# Reshaping a minibinder against Arabidopsis LSF2

Our target was LSF2, a chloroplast phosphoglucan phosphatase from Arabidopsis thaliana. The site was a stretch of loops and adjoining helix, rich in acidic residues, with tryptophans and other hydrophobic side chains among them.

Here is the target sequence: LSSKNKMEDYNTAMKRLMRSPYEYHHDLGMNYTLIRDELIVGSQPQKPEDIDHLKQEQNVAYILNLQQDKDIEYWGIDLDSIVRRCKELGIRHMRRPAKDFDPLSLRSQLPKAVSSLEWAVSEGKGRVYVHCSAGLGRAPGVSIAYMYWFCDMNLNTAYDTLVSKRPCGPNKGAIRGATYDLAKNDPWKEPFESLPENAFEDIADWERKLIQERVRALRGT

And here is the 77-residue starting binder: MSEEEIIEILRPIAEFIIKQYLALKKGEKSIFPDPDLTFKELAEIIYEEFEKAGLKKHFSRLAIFMVEFKKKFEAEQ

Here is the predicted structure of the unmutated complex.
Amino acid sequence: LSSKNKMEDYNTAMKRLMRSPYEYHHDLGMNYTLIRDELIVGSQPQKPEDIDHLKQEQNVAYILNLQQDKDIEYWGIDLDSIVRRCKELGIRHMRRPAKDFDPLSLRSQLPKAVSSLEWAVSEGKGRVYVHCSAGLGRAPGVSIAYMYWFCDMNLNTAYDTLVSKRPCGPNKGAIRGATYDLAKNDPWKEPFESLPENAFEDIADWERKLIQERVRALRGT
Amino acid sequence: MSEEEIIEILRPIAEFIIKQYLALKKGEKSIFPDPDLTFKELAEIIYEEFEKAGLKKHFSRLAIFMVEFKKKFEAEQ
């Protein structure tokens, strides 16, 4: 398929599966938004020169890549050249794949992805660039979960903080579900899906501390 | 407030709410006046009351207990 046809198919899928009005314009190159002093959310780097740009213009020291191998192959991106350039420039390239258009996959991967993000931020060596393919779903979701769990925001505040700067449609349900998964002290018999809609939009201070401890415990895994 | 203290407060509240809701659905005396009240509407009412009281952070735990008690008491009937 031509690059134009791939872009059209991808945007059609995003509208259908995510009910999102937002479009990814791969032919216009990498795009991104500074969300916090330490945190950038964007689309996939497409070539090694994009890595030069992130280092030189945005002080990026870490890349958190949420794509599966098939996402990268779909766009014809030479991942090895991207990773090699990261090494040459001293940028740590981290992979935490989550399946695109799949809220259950995102929910299950959020704790480890946020653990990598939080660790990278704690190193203090530069900004973290969090990306997926389009930077409109998975990467915003991880970044919102990070702000919810670690930046003293409830879910709606974290969501509004990101979306007001980068219009996109991240899945709040996946984040609420991951929050439920992390907050369990024992096996609750009721699944997250049986709970009222507003459950886990906010959490008690002791639950936040517990979640932070559990996410930090995933460092290096 | 510790997790144990929260549990000791929220669990009896959830139990009471659900007993009153199920009494309503059986046509028995209840603090809830509308026999057509759904569980979703009940949860929305409780959420709004928690928000008004500045207790929004505790709604998630209460909601879990409400679902647990509802399932438990329905199985006993």

Every structure and binding effect that follows was inferred by computation, and none was observed in an experiment.

At the start, the binder's third helix made most of the contacts, lying along the target from Glu190 to Glu207, with some help from the first two helices. Each swap names a binder residue, and each mutant was built on and compared with the current lead, the best design up to that point.

## 1. p.Glu3Asn and p.Tyr47Thr

For this mutant, predicted binding persisted about unchanged. In the first helix, Asn3 still rested against target Trp206 but lost the glutamate's hydrogen bond to target Asn185. In the second, Thr47 replaced the tyrosine's packing against target Asn198 with a hydrogen bond. Perhaps these small changes offset each other. Neither swap was kept.

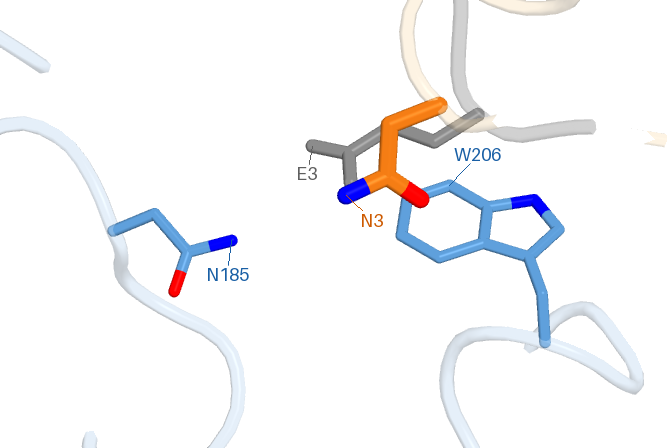
The p.Glu3Asn swap beside target Asn185 and Trp206, with the old side chain gray, the new one orange and target residues blue. Only one of the repeated predictions is pictured each time, with dashes for its possible hydrogen bonds; some don't hold up in repeat predictions, and the text doesn't count them.

## 2. p.Lys57His, p.Ser60Tyr, p.Ala63Ile and p.Ile64Met

Under these swaps, interaction was predicted to be strongly disfavoured. The binder could no longer be placed reliably, so we have only the old contacts to go on. Ser60 had hydrogen-bonded to the backbone of target Phe200 and Asp202, Ala63 had sat against target Pro196, and Lys57 had paired with target Asp205. Larger side chains plausibly crowded this face, though no single swap can be blamed.

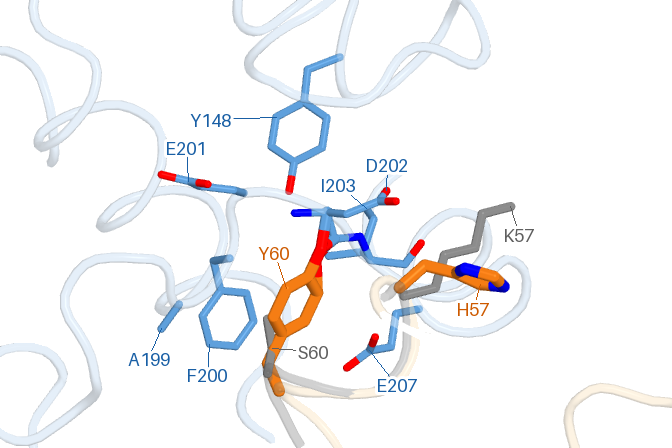
The p.Ser60Tyr and p.Lys57His swaps, with target residues including Phe200, Asp202 and Ile203.

## 3. p.Phe16Tyr, p.Glu28Lys, p.Ile45Glu and p.His58Tyr

Once these swaps were introduced, the modelled interaction weakened. Tyr58 settled against target Ala204, but the binder shifted, so that Lys57 lost its salt bridge to target Asp205 and Phe59 left target Asn198 and Ala199. The other swapped positions had no lasting contact with the target. A charge in place of hydrophobic Ile45 may have disturbed the binder's own packing.

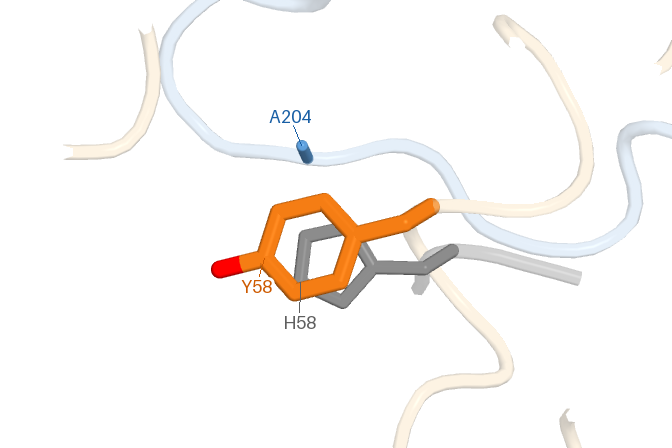
The p.His58Tyr swap beside target Ala204.

## 4. p.Glu3Lys and p.Lys56Ala

For this pair, the model expected binding to rise. Lys3 stayed against target Trp206 but gave up the hydrogen bond to target Asn185, while position 56 only grazed the target before and after. Those contacts hardly explain a gain. A positive charge at position 3 may suit this acidic site, although the swaps were not separated. Both went forward into the current lead.

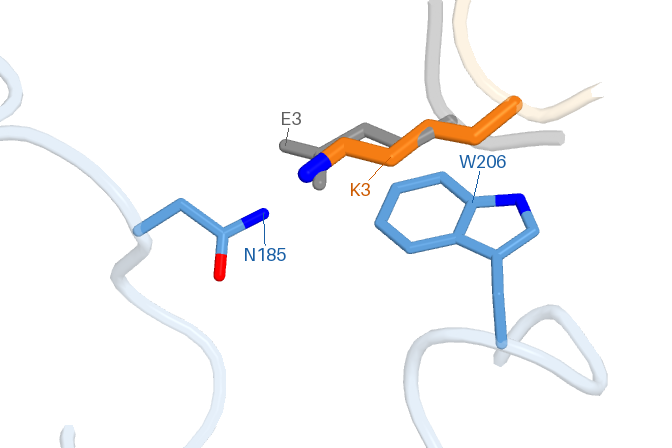
The p.Glu3Lys swap with target Asn185 and Trp206.

## 5. p.Pro33Glu, p.Ile64Leu, p.Glu68Tyr and p.Lys71Glu

Introducing these swaps left predicted affinity about the same. Leu64 kept the isoleucine's partners, target Trp188, Leu195 and Phe200, and also reached target Tyr180. Tyr68 leaned on target Glu190, but Glu71 put a like charge where the lysine had formed a salt bridge with that residue. Position 33 stayed off the interface. Gains and losses may have cancelled, and the current lead stood.

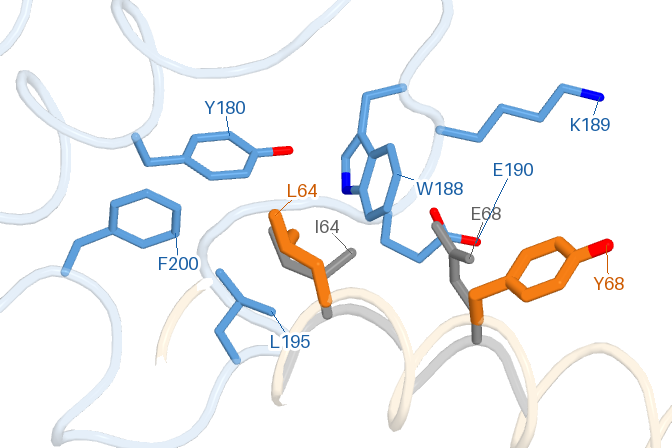
The p.Ile64Leu and p.Glu68Tyr swaps, with target residues including Tyr180, Trp188, Glu190 and Leu195.

## 6. p.His58Tyr and p.Glu68Tyr

For this mutant, computed binding remained much as it was. Where the histidine had only brushed target Ala204, the larger Tyr58 ring lay against both Ala204 and Trp206. However, binder Arg61 lost its packing on target Trp206 and its salt bridge to target Glu207, and Tyr68 scarcely reached target Glu190. It looked like an even trade, and neither swap was kept.

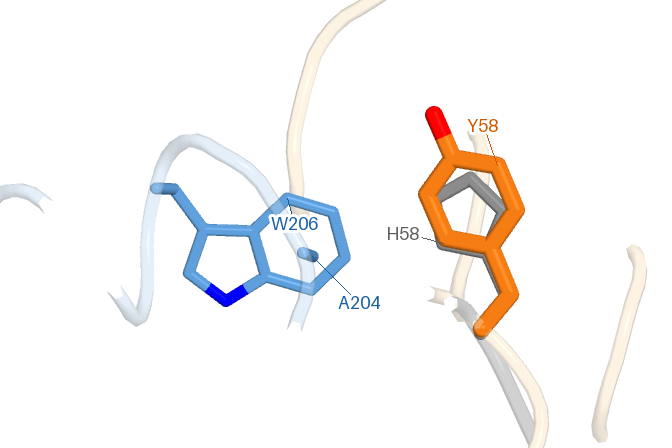
The p.His58Tyr swap with target Ala204 and Trp206.

## 7. p.Lys3Glu and p.Val67Lys

Under this pair, interaction was predicted to be slightly disfavoured. Position 3 still touched target Trp206. Lys67 retained the valine's contacts with target Glu190 and Ser194 but lost target Leu195, a natural partner for a compact hydrophobic side chain. Either that loss or the restored negative charge could account for the small setback.

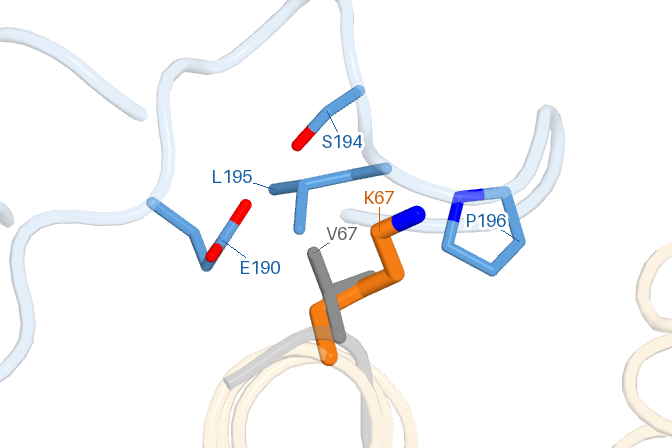
The p.Val67Lys swap with target Glu190, Ser194, Leu195 and Pro196.

## 8. p.Pro33Glu, p.Ile46Val, p.Leu62Phe and p.Ile64Leu

Once these swaps were in place, the modelled interaction strengthened slightly. Only position 64 steadily touched the target, and leucine met the same Trp188, Leu195 and Phe200 there as isoleucine had. The contacts leave the gain unexplained, though the binder's helices may have fitted together a little differently. This mutant became the current lead, with all its swaps carried forward.

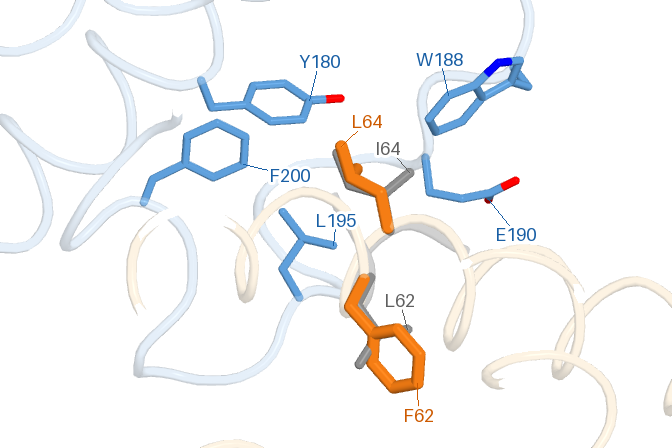
The p.Ile64Leu and p.Leu62Phe swaps, with target residues including Trp188, Leu195 and Phe200.

## 9. p.His58Tyr and p.Lys71Glu

For these swaps, the model expected binding to hold. Tyr58 again covered target Ala204 and Trp206. Meanwhile, position 71 lost its salt bridge, leaving binder Glu71 and Glu68 both close to the negative charge of target Glu190. Repulsion may have used up whatever the ring offered, and the current lead stayed.

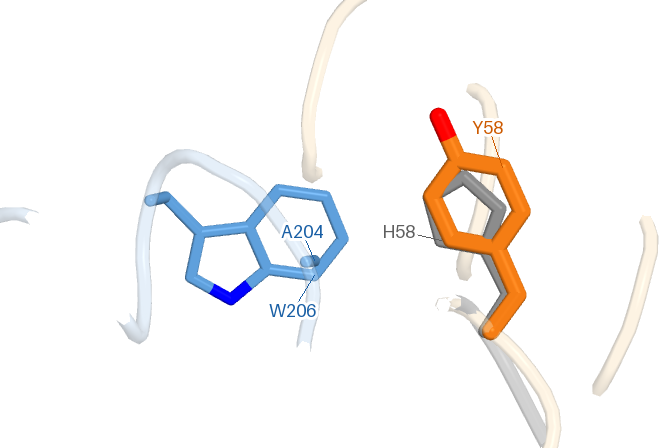
Target Ala204 and Trp206 around the p.His58Tyr swap.

## 10. p.His58Tyr and p.Glu68Tyr

Introducing this pair into the updated lead left predicted affinity essentially unchanged. Both rings found partners this time, Tyr58 on target Ala204 and Trp206, and Tyr68 on target Trp188. But binder Leu64 lost its own contact with Trp188, and Arg61 lost its salt bridge to target Glu207. New contacts seemingly came at the expense of old ones, and the pair was not kept.

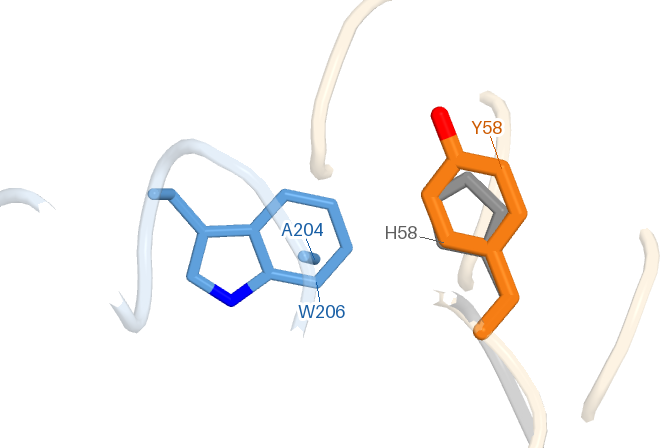
The p.His58Tyr swap next to target Ala204 and Trp206.

## 11. p.His58Tyr and p.Phe65Asp

For this mutant, predicted binding deteriorated. Tyr58 made its familiar contacts, and position 65 had no steady target partner in either form. Nearby, though, binder Val67 came away from target Ser194 and Leu195. Since Tyr58 had been tolerated in mutants 9 and 10, suspicion falls on the aspartate, a poor helix former that also added negative charge near an acidic site.

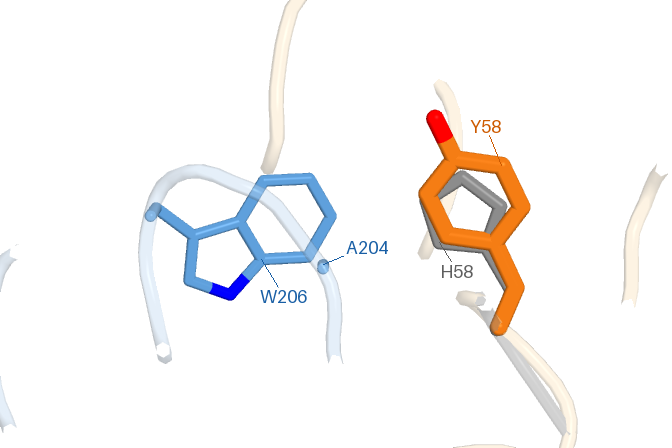
A close view of p.His58Tyr with target Ala204 and Trp206.

## 12. p.Lys3Glu, p.Val46Ala and p.Leu64Ile

Under these swaps, interaction was predicted to be heavily disfavoured. Glu3 gained hydrogen bonds to the backbone of target Asp205 and Trp206, but its charge now lay close to that of Asp205. Ile64 kept the leucine's hydrophobic partners and added target Tyr180, so extra contacts were no guarantee of improvement. Repulsion may have contributed, as may poorer internal packing around Ala46, which lay off the interface.

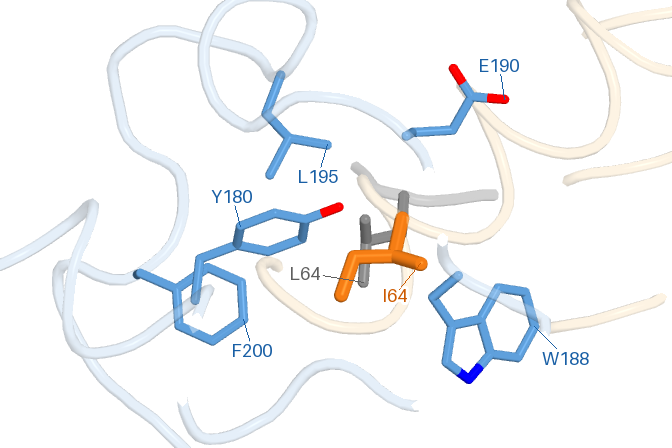
The p.Leu64Ile swap, with target residues including Tyr180, Trp188, Leu195 and Phe200.

## 13. p.Lys3Glu and p.Lys57Gln

Once both lysines were replaced, the modelled interaction weakened sharply. Gln57 preserved the backbone hydrogen bond to target Ala204, but a neutral side chain could not keep the salt bridge to target Asp205. Glu3 again approached that same aspartate. So Asp205 lost a positive partner and gained a negative neighbour, which plausibly outweighed the new hydrogen bonds from Glu3 to the target backbone.

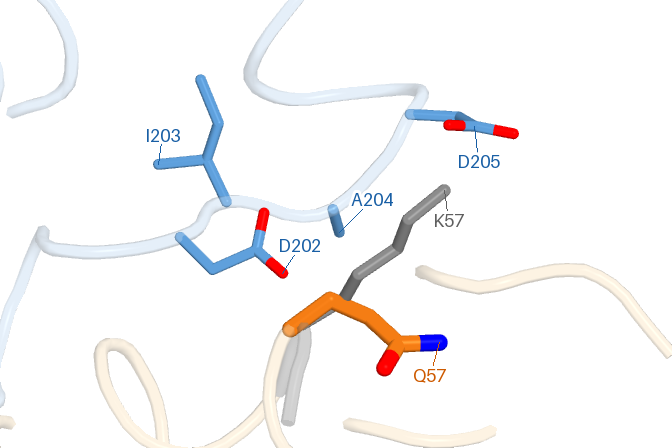
The p.Lys57Gln swap with target Asp202, Ile203, Ala204 and Asp205.

## 14. p.His58Tyr, p.Glu68Tyr and p.Glu74Leu

For this trio, the model expected binding to rise. Tyr58 lay against target Ala204 and Trp206, and Tyr68 against target Trp188 and Glu190, while binder Arg61 kept its salt bridge to target Glu207. Now recall mutant 10, which differed only in lacking Leu74. In this setting the leucine made the difference, despite having no steady target contact. It may have helped by removing negative charge or steadying the helix. All three swaps entered the current lead.

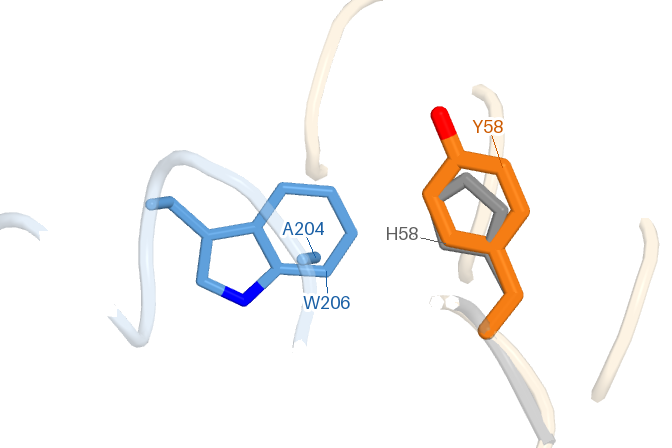
The p.His58Tyr swap alongside target Ala204 and Trp206.

## 15. p.Ile6Phe and p.Phe59Ile

Introducing these swaps greatly decreased predicted affinity. The Phe59 ring had spread across target Pro196, Asn198 and Ala199, and the shorter, branched isoleucine held none of them. Phe6 merely skimmed target Trp206, where the isoleucine had packed. Both positions remained hydrophobic, which suggests that shape mattered, though we cannot divide the cost between them.

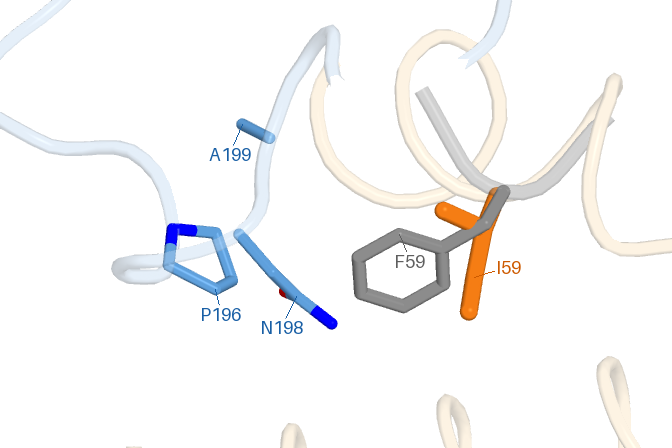
The p.Phe59Ile swap with target Pro196, Asn198 and Ala199.

## 16. p.Lys3Glu, p.Tyr58Leu, p.Phe65Tyr and p.Tyr68Glu

For this mutant, computed binding deteriorated severely. The binder moved on the target, positions 65 and 68 both let go of target Trp188, and Leu58 lost target Trp206 while hardly reaching Ala204. Glu3 once more sat near target Asp205. Poorer coverage of both tryptophans, together with charge repulsion, offers a likely explanation.

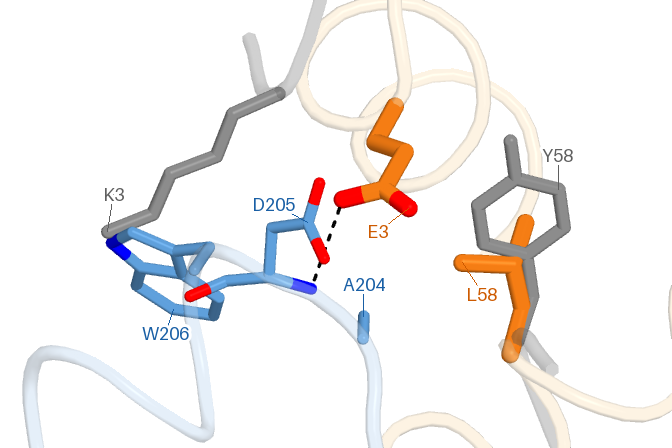
The p.Lys3Glu and p.Tyr58Leu swaps with target Ala204, Asp205 and Trp206, the old binder superimposed on the new pose.

## 17. p.Tyr58Ala and p.Lys71Glu

Under this pair, interaction was predicted to be disfavoured. Cutting Tyr58 back to a methyl group removed its packing on target Ala204 and Trp206. Glu71 rested against target Glu190, which the lysine by now only brushed. Glu71 had appeared in two neutral mutants, so the missing ring seems the likelier cause, although it was not tested alone.

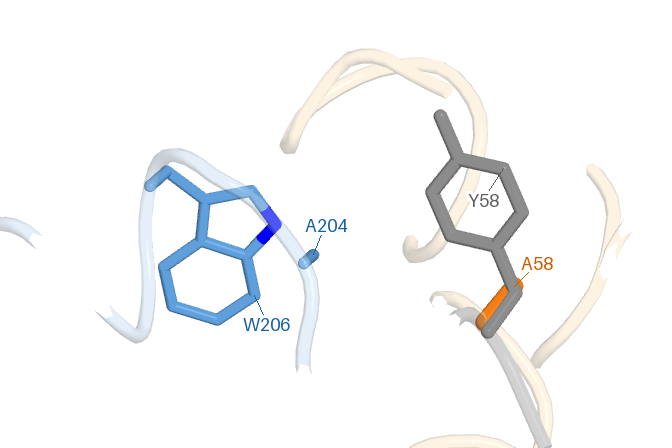
The p.Tyr58Ala swap with target Ala204 and Trp206.

## 18. p.Lys3Trp, p.Lys40Arg and p.Tyr47His

Once these swaps were made, the modelled interaction weakened greatly. Trp3 kept target Trp206 and added Pro187 and Trp188, and His47 added a hydrogen bond to target Asn198. But Arg40, though still positive, did not reproduce the lysine's salt bridge to target Glu197, and position 3 lost its charge. Electrostatic losses may have counted for more than the added packing.

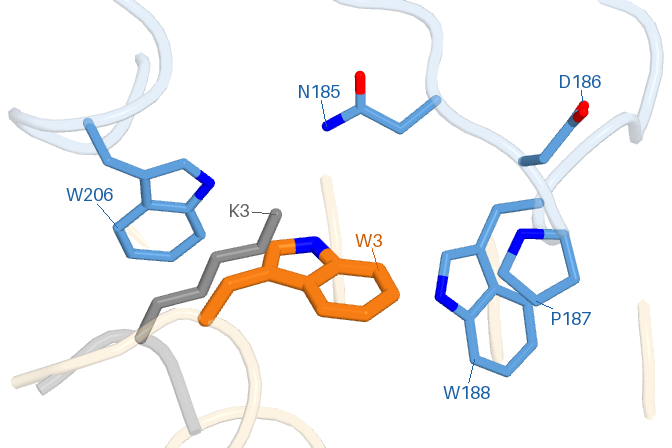
The p.Lys3Trp swap, with target residues including Pro187, Trp188 and Trp206.

## 19. p.Lys40Arg, p.Tyr47His and p.Ser60Arg

For these swaps, the model expected binding to fall steeply. No trustworthy arrangement of the complex emerged. Ser60 had tucked against the backbone of target Phe200 and Asp202, where an arginine probably had too little room, whatever its charge. The other two swaps also appeared in mutant 18, however, so position 60 cannot take all the blame.

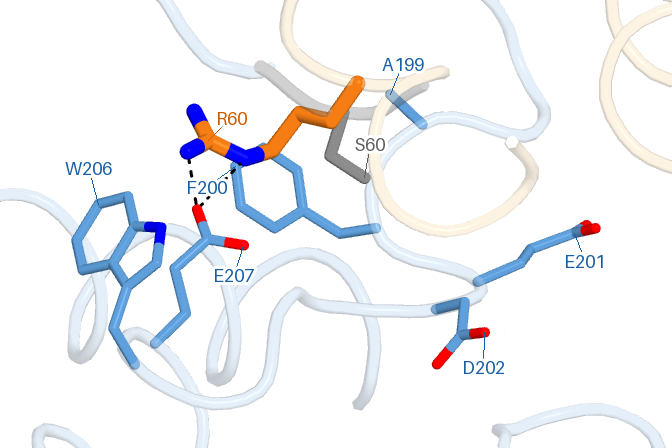
The p.Ser60Arg swap, with target residues including Phe200, Glu201 and Asp202.

## What this target wants from a binder

The best design overall was mutant 14, predicted to bind far better than the start. It carried p.Glu3Lys, p.Pro33Glu, p.Ile46Val, p.Lys56Ala, p.His58Tyr, p.Leu62Phe, p.Ile64Leu, p.Glu68Tyr and p.Glu74Leu.

Here is its sequence: MSKEEIIEILRPIAEFIIKQYLALKKGEKSIFEDPDLTFKELAEIVYEEFEKAGLAKYFSRFALFMVYFKKKFLAEQ

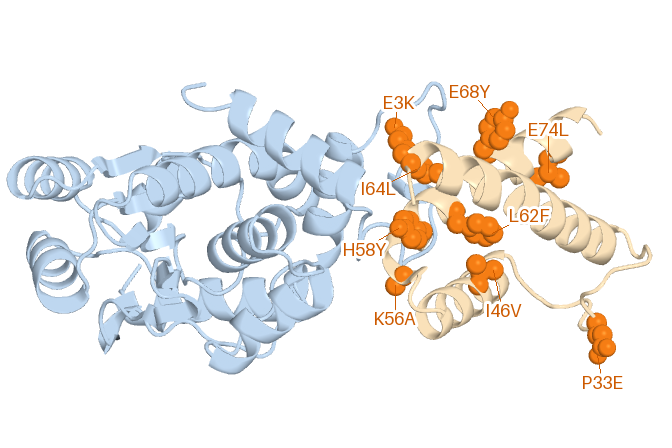
The whole final complex, with the target pale blue, the binder pale orange and side chains that differ from the start as orange spheres.

So what should we take away? Because swaps came in groups, advice on any one position is an inference. The predictions favoured a third helix with small residues at the centre of its binding face: Ser60 to hydrogen-bond with the target backbone, and Ala63 against target Pro196. Around them, they favoured aromatic rings, with Phe59 over target Pro196, Asn198 and Ala199, Tyr58 on target Ala204 and Trp206, and Phe65 and Tyr68 on target Trp188. The two tyrosines paid off only alongside Leu74. Aliphatic side chains completed the surface, Leu64 and Val67 meeting target Leu195, and Ile6 meeting target Trp206.

The predictions also favoured positive charge, with Lys40 at target Glu197, Lys57 at target Asp205, Arg61 at target Asp186 and Glu207, and lysine at binder position 3. They argued against glutamate at position 3, bulk at position 60, losing the rings at positions 58 and 59, and acids in place of the binder's Ile45 or Phe65. On this target, added contacts tended not to help predicted binding when a salt bridge was lost along the way.